The binder covers a patch of strands, neighbouring loops and the edge of a helix on 2-amino-4-hydroxy-6-hydroxymethyldihydropteridine pyrophosphokinase, a folate-pathway enzyme from Pseudomonadota. All structures and binding effects described here are predicted by computation rather than measured in a laboratory.

Target sequence: MLIWQPAYIGVGSNLEDPRAQVLRACSRLAQLPTTRVMLTSPLYLSRPFGSIQQPDFVNAVVGLLTQLESRALLARLRALEAAMGRPERRDKWGPRIIDLDLLSYGRERRSEPGLTLPHPGIVERNFVLYPLADIAPDLDIPGLGRVTELKGRVTSEGLRLLSP

Starting binder, 80 residues: QEEEEEKEEELEQFKRFLKRAMQKFQDELSKFSDEELEAILEKFEEFLEEFLDENEDDEEEDEIVRDIRRFIAALRRRRQ

Here is the predicted structure of the unmutated complex.
């Protein structure tokens, strides 16, 4: 019974009908073994970071309960990215058919090769914090603080709500 | 002791997650289709069963069990 862990997944896309890709990814997350998707944020349109010209992203955050361990869940997310057509060559800032980021997993704090929890990008990314606050405003992320406080430290610049 | 503290935190996080989900669903109850309500109901009935299996006949002592039962009843009343 005590084997269900809450996890939050950042979902993003800016290629091949990004809204549809994000919605399809959320549906595929519900098909993961021993995993139950419970919360899905509205969709947001977000302006890409950096100087590379590329299409705007559609972003969402999913809250789920899983019996998978954190590393196993991450491996499943990477497999799903590959199955959905992740580019063979990855430019660090280039366009993405789908990105699935493990944002938090229970109360775990990890700093291992290939697994950092909480996700290091949370505190600076309004396209994570705004949708995360829509579904988990009172969540306390270990080492980072409460979602509402983190959201208060960023602005909504470049971010627009798509699906209320 | 440390392992026991981790297990207690895990249970607390699970319960907090369920309470957050139930509150969100209740706040948006009128927005769900009948199909969506059925899917939500099925998930919470599963979790309720797991709590009851682990704590035989202790349902009235555990706040989460009472919360889930109340939530399920509300979903069933919403269905037409």
């Amino acid at each position: 019974m005590l084997i269900w862990q809450p996890a939050y997944i950042g979902v993003g896309s800016n290629l091949e009908d990004p809204r549809a890709q994000v919605l399809r990814a959320c549906s595929r997350l519900a098909q993961l073994p021993t995993t139950r998707v419970m919360l899905t944020s509205p969709l947001y349109l977000s302006r890409p970071f950096g100087s590379i010209q590329q299409p705007d992203f559609v972003n969402a955050v999913v809250g789920l309960l899983t019996q998978l361990e954190s590393r196993a869940l991450l491996a499943r997310l990477r497999a799903l990215e590959a199955a959905m057509g992740r580019p063979e060559r990855r430019d660090k800032w280039g366009p993405r058919i789908i990105d699935l980021d493990l944002l938090s997993y229970g109360r775990e704090r990890r700093s291992e090769p290939g697994l950092t929890l909480p996700h290091p990008g949370i505190v600076e990314r309004n396209f994570v914090l705004y949708p995360l606050a829509d579904i988990a405003p009172d969540l306390d992320i270990p080492g980072l603080g409460r979602v509402t406080e983190l959201k208060g430290r960023v602005t909504s610049e470049g971010l627009r709500l798509l699906s209320p | 002791q440390e392992e026991e503290e981790e297990k207690e935190e895990e249970l607390e996080q699970f319960k907090r997650f369920l309470k957050r989900a139930m509150q969100k669903f209740q706040d948006e109850l009128s927005k769900f289709s009948d199909e969506e309500l059925e899917a939500i109901l099925e998930k919470f009935e599963e979790f309720l069963e797991e709590f009851l299996d682990e704590n035989e006949d202790d349902e009235e002592e555990d706040e989460i069990v009472r919360d889930i039962r109340r939530f399920i009843a509300a979903l069933r009343r919403r269905r037409q």

The binder meets the target with its first two helices. From helix 1, F17 lies against target P6, Y8, M38, L39 and G63 to L65, while R20 forms a salt bridge with target D138. From helix 2, F47 rests on target W4, R36, M38 and L65. All mutations below are in the binder.

Q13V/F17W/R20I is predicted to bind far worse than the starting design. No reliable pose emerges, so its contacts are unknown. Tryptophan may be too bulky for the site F17 occupies, and isoleucine cannot reproduce R20's salt bridge or its hydrogen bond to target Y8.

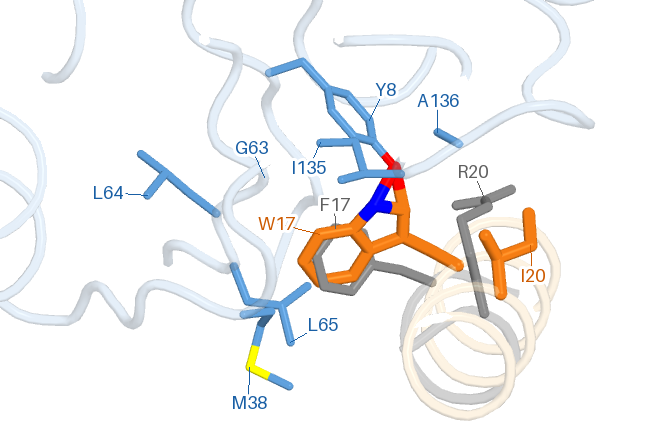
F17W and R20I near target Y8, M38, L65 and A136, with old side chains in gray, new ones in orange and target residues in blue. Each close-up shows one of several predicted models, with close polar atoms joined by dashes; the text goes by what most predictions agree on, which may be fewer bonds.

With E9L/K24R/K43F/E54Q, predicted affinity is higher, and this variant becomes the best design so far. K43 hydrogen-bonded to the backbone of target V37, whereas F43 lies against target W4, R36, M38 and L65, a largely nonpolar surface suited to an aromatic ring. R24 keeps the lysine's contact with target L39, adds M38 and trades a backbone hydrogen bond at D134 for one at M38. L9 settles against target R107, which also gains a salt bridge from binder E6, and Q54 moves from target M1 to L2. The mutations arrive together, so none can take sole credit.

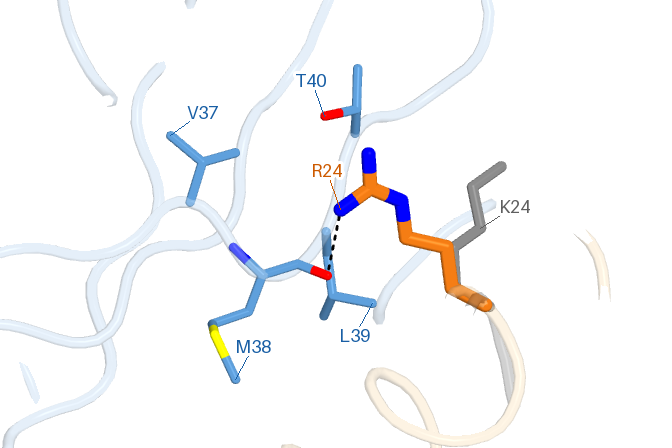
K24R beside target V37, M38, L39 and T40, with the earlier binder superposed on the new pose.

E10Y/Q13I/F51L underperforms the best design so far in silico. In that design, Q13 touches target L139 and hydrogen-bonds to the D140 backbone; isoleucine cannot make this bond and lies against G106 and R107 instead. Y10 exchanges target R107 for a backbone hydrogen bond at W4, and the smaller L51 lets go of target M1. The new contacts apparently do not repay the losses.

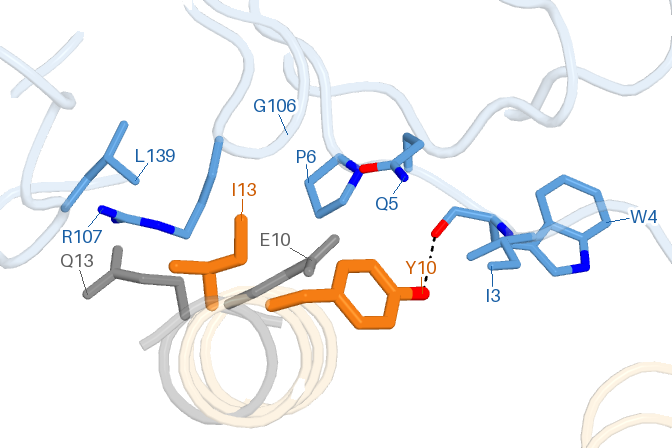
E10Y and Q13I near target W4, P6, G106, R107 and L139.

Predicted binding is weaker for E6L/E10R/L11Q. Leucine gives up E6's salt bridge to target R107 and finds no lasting partner. R10 still touches R107, but places like charges together, so the loss may reflect poorer charge matching. Position 11 has little contact with the target in either form.

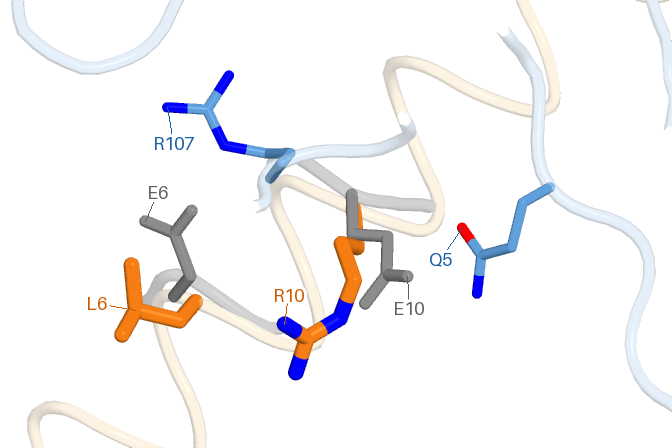
E10R and E6L beside target Q5 and R107.

For L18K/F43L/F44M/F51Y, the predicted effect is strongly negative, and the binder cannot be placed with confidence. The variant removes the rings of F43 and F44 from target M38 and puts a charge at position 18, which only grazed target L65. Either reduced nonpolar contact or disturbed packing between the binder's helices could be responsible.

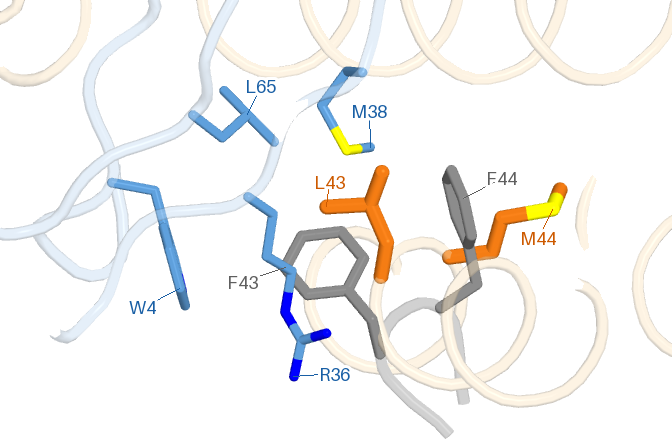
F43L and F44M near target W4, R36, M38 and L65, with the variant superposed on the earlier design's pose.

E10Q/Q13I/R24N is predicted to bind worse. The short N24 still reaches target L39 but loses both the packing and the backbone hydrogen bond that arginine made at M38. I13 again abandons target L139 and D140 for R107, while Q10 stays against R107 without a complementary charge. Lost reach and lost polar interactions are plausible causes.

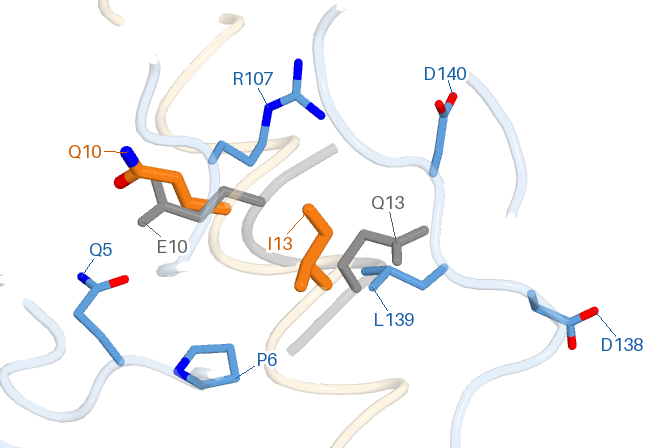
Q13I and E10Q near target P6, R107, L139 and D140.

Predicted affinity is lower with L9M/F17Y/R20H/E50L. Y17 keeps most of the phenylalanine's contacts and adds hydrogen bonds to the backbone of target G63 and L64, though burying a hydroxyl carries a desolvation cost that may cancel their benefit. H20 hydrogen-bonds to target D138 but no longer lies along L39 and P137 as arginine did. M9 remains on target R107, and L50 only brushes M1.

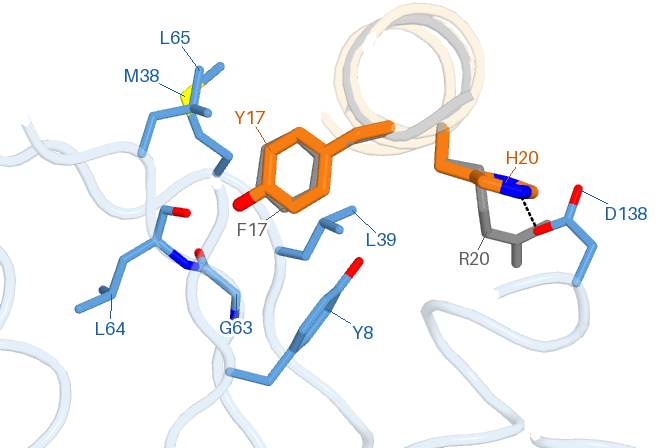
F17Y and R20H near target Y8, L39, G63, L64 and D138.

L9I/R20K/A21D/E50D underperforms in silico by a wide margin and yields no dependable pose. A21 sat directly against target M38, where a charged aspartate would probably be poorly accommodated. The other mutations are conservative, although changes in shape at positions 9 and 20 could also contribute.

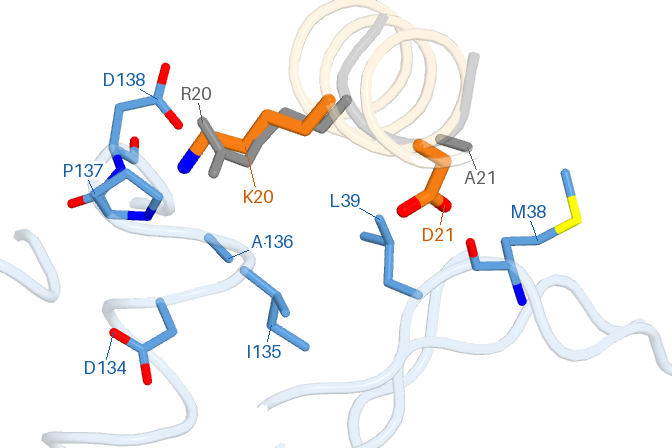
R20K and A21D near target M38, L39, P137 and D138, with the variant superposed on the earlier design's pose.

The predicted effect of R24K/F25D/E50D/Q54E is negative. K24 retains target L39 but not arginine's hydrogen bond and packing at M38, and D25 loses the contact that the phenylalanine ring made with that same methionine. E54 gains a hydrogen bond to the backbone of target M1, while position 50 stays out of contact. Uncovering M38 is a likely cost.

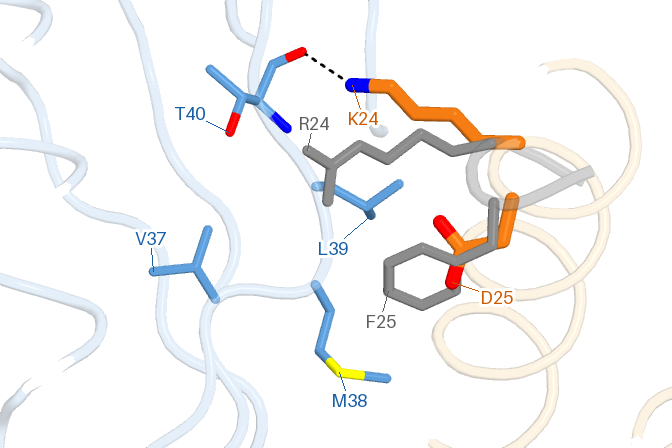
R24K and F25D beside target V37, M38, L39 and T40.

L9V/L18F/F43E/F44V shows much weaker predicted binding. E43 only skims target R36, despite their opposite charges, and leaves the W4, M38 and L65 surface that F43 covered. The smaller V44 also loses target M38. V9 stays on target R107 and F18 newly reaches M38, but this seems too little to replace the rings of helix 2.

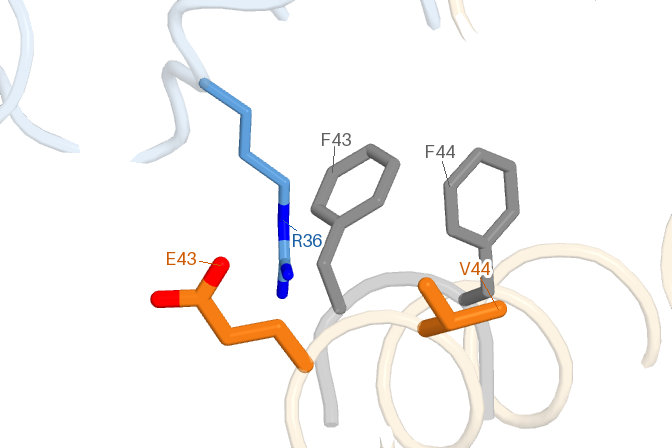
F43E and F44V near target R36, with the earlier binder superposed on the new pose.

Q13M/F14L/F47W outperforms the best design so far in silico and takes its place. M13 gives up glutamine's hydrogen bond to the target D140 backbone, but keeps L139 and adds P6, G106 and R107. Its flexible, unbranched side chain may fit this stretch better than isoleucine did. L14 makes only faint contact with target W4 and L65, where F14 had packed, and W47 rests on target M1 as F47 did. The contacts point toward M13, although no variant tests it alone.

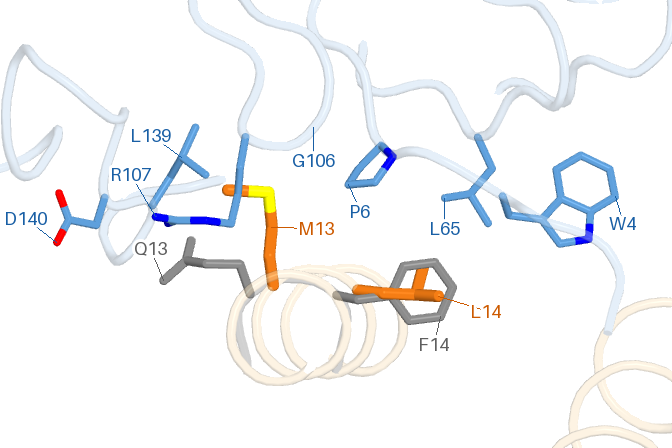
Q13M and F14L near target W4, P6, L65, G106, R107 and L139.

Against this new reference, E6D/L9F/F17Y/E50D is predicted to bind much worse. The shorter aspartates lose the salt bridge from position 6 to target R107 and the contact from position 50 to target M1. F9 stays on R107, but binder M13 loses target P6, G106 and R107, perhaps displaced by the larger neighbouring side chains. Y17 again hydrogen-bonds to the backbone of target G63 and L64, without rescuing the variant.

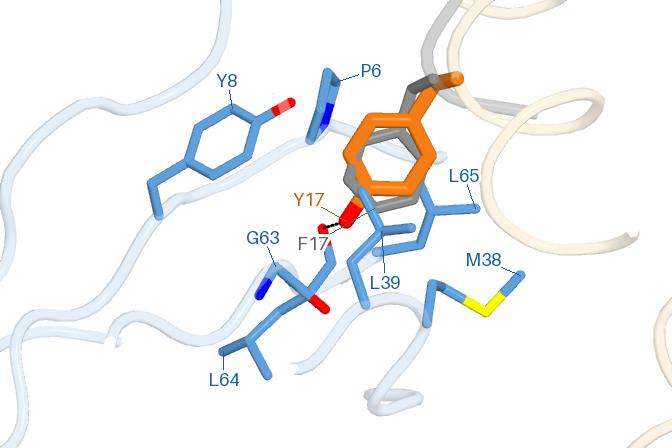
F17Y among target P6, Y8, M38, L39, G63, L64 and L65.

Predicted affinity is far lower for M13F/R20I/A21E. F13 touches the same target residues as methionine, so its own contacts do not explain the drop. I20 loses arginine's salt bridge to target D138 and its packing on L39 and P137, while E21 brings a carboxylate against nonpolar target M38 and L39. Both are plausible penalties, and binder E6 and E10 also come away from target R107.

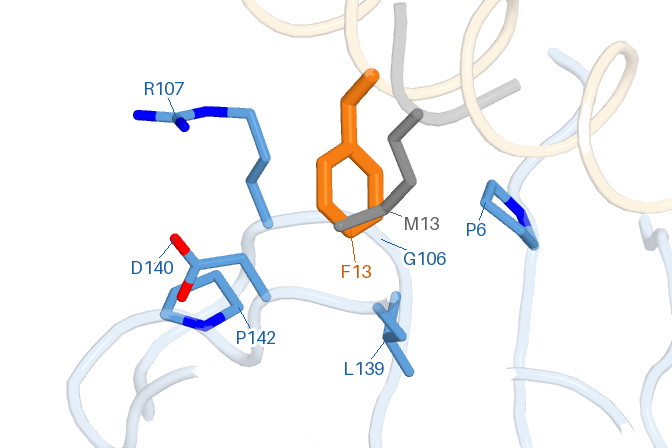
M13F near target P6, G106, R107 and L139.

E6W/L9I/F43R/E46D has a strongly negative predicted effect. The pose shifts, and R43 only grazes target V37 and M38 instead of covering the patch under F43. Binder W47 moves from target M1 onto W4 and L65, apparently an inadequate substitute. W6 forfeits the salt bridge to target R107, and I9 and D46 make only marginal contact with target R107 and R36, respectively.

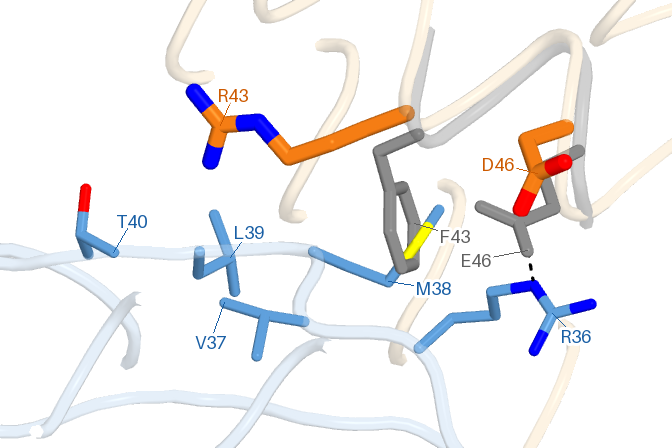
F43R and E46D near target R36, V37, M38 and L39, with the earlier binder superposed on the new pose.

Predicted binding is much weaker with A21G/F25D/A39D/D58H. G21 and D25 give up packing on target M38, and in the shifted pose binder R24 loses both M38 and L39. Binder D39 lacks the backbone hydrogen bond that alanine made to target R36, while position 58 remains away from the target. Glycine may also destabilize helix 1, compounding the loss of nonpolar contact.

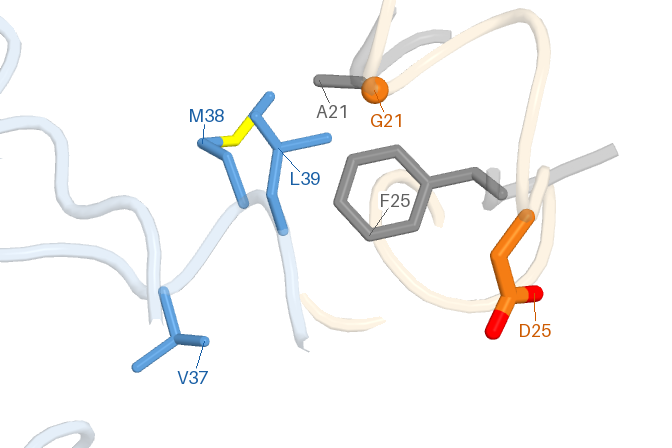
A21G and F25D beside target V37, M38 and L39.

The best design overall combines E9L/K24R/K43F/E54Q with Q13M/F14L/F47W. It has a confidently modelled interface and is predicted to bind better than the starting design.

Final binder: QEEEEEKELELEMLKRFLKRAMQRFQDELSKFSDEELEAILEFFEEWLEEFLDQNEDDEEEDEIVRDIRRFIAALRRRRQ

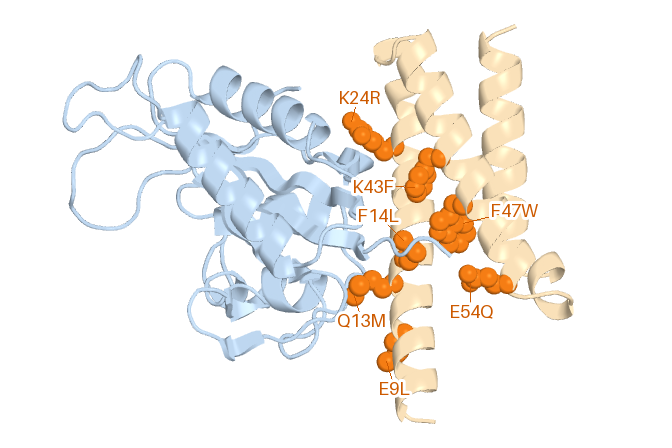
The final complex, with the target in pale blue, the binder in pale orange and side chains that differ from the start as orange spheres.

The predictions favor a nonpolar core over target M38, L39 and L65, with matched charges at its edges, though every variant combines mutations and individual roles remain inferences. The core is carried by phenylalanines at binder positions 17 and 43, supported by F25, F44 and a small, nonpolar A21 against target M38. A flexible methionine suits position 13, between target P6, R107 and L139. Around this core, the predictions favor arginine at 20 to pair with target D138, arginine at 24 to reach the M38 backbone, and glutamates at 6 and 10, together with L9, beside target R107.

The changes to avoid are acidic residues at binder positions 21 and 25, charged or smaller residues at 43, larger rings at 17, and shorter side chains at 6, 20 and 24. Added hydrogen bonds alone are a poor guide, since several variants gain them and still have lower predicted affinity.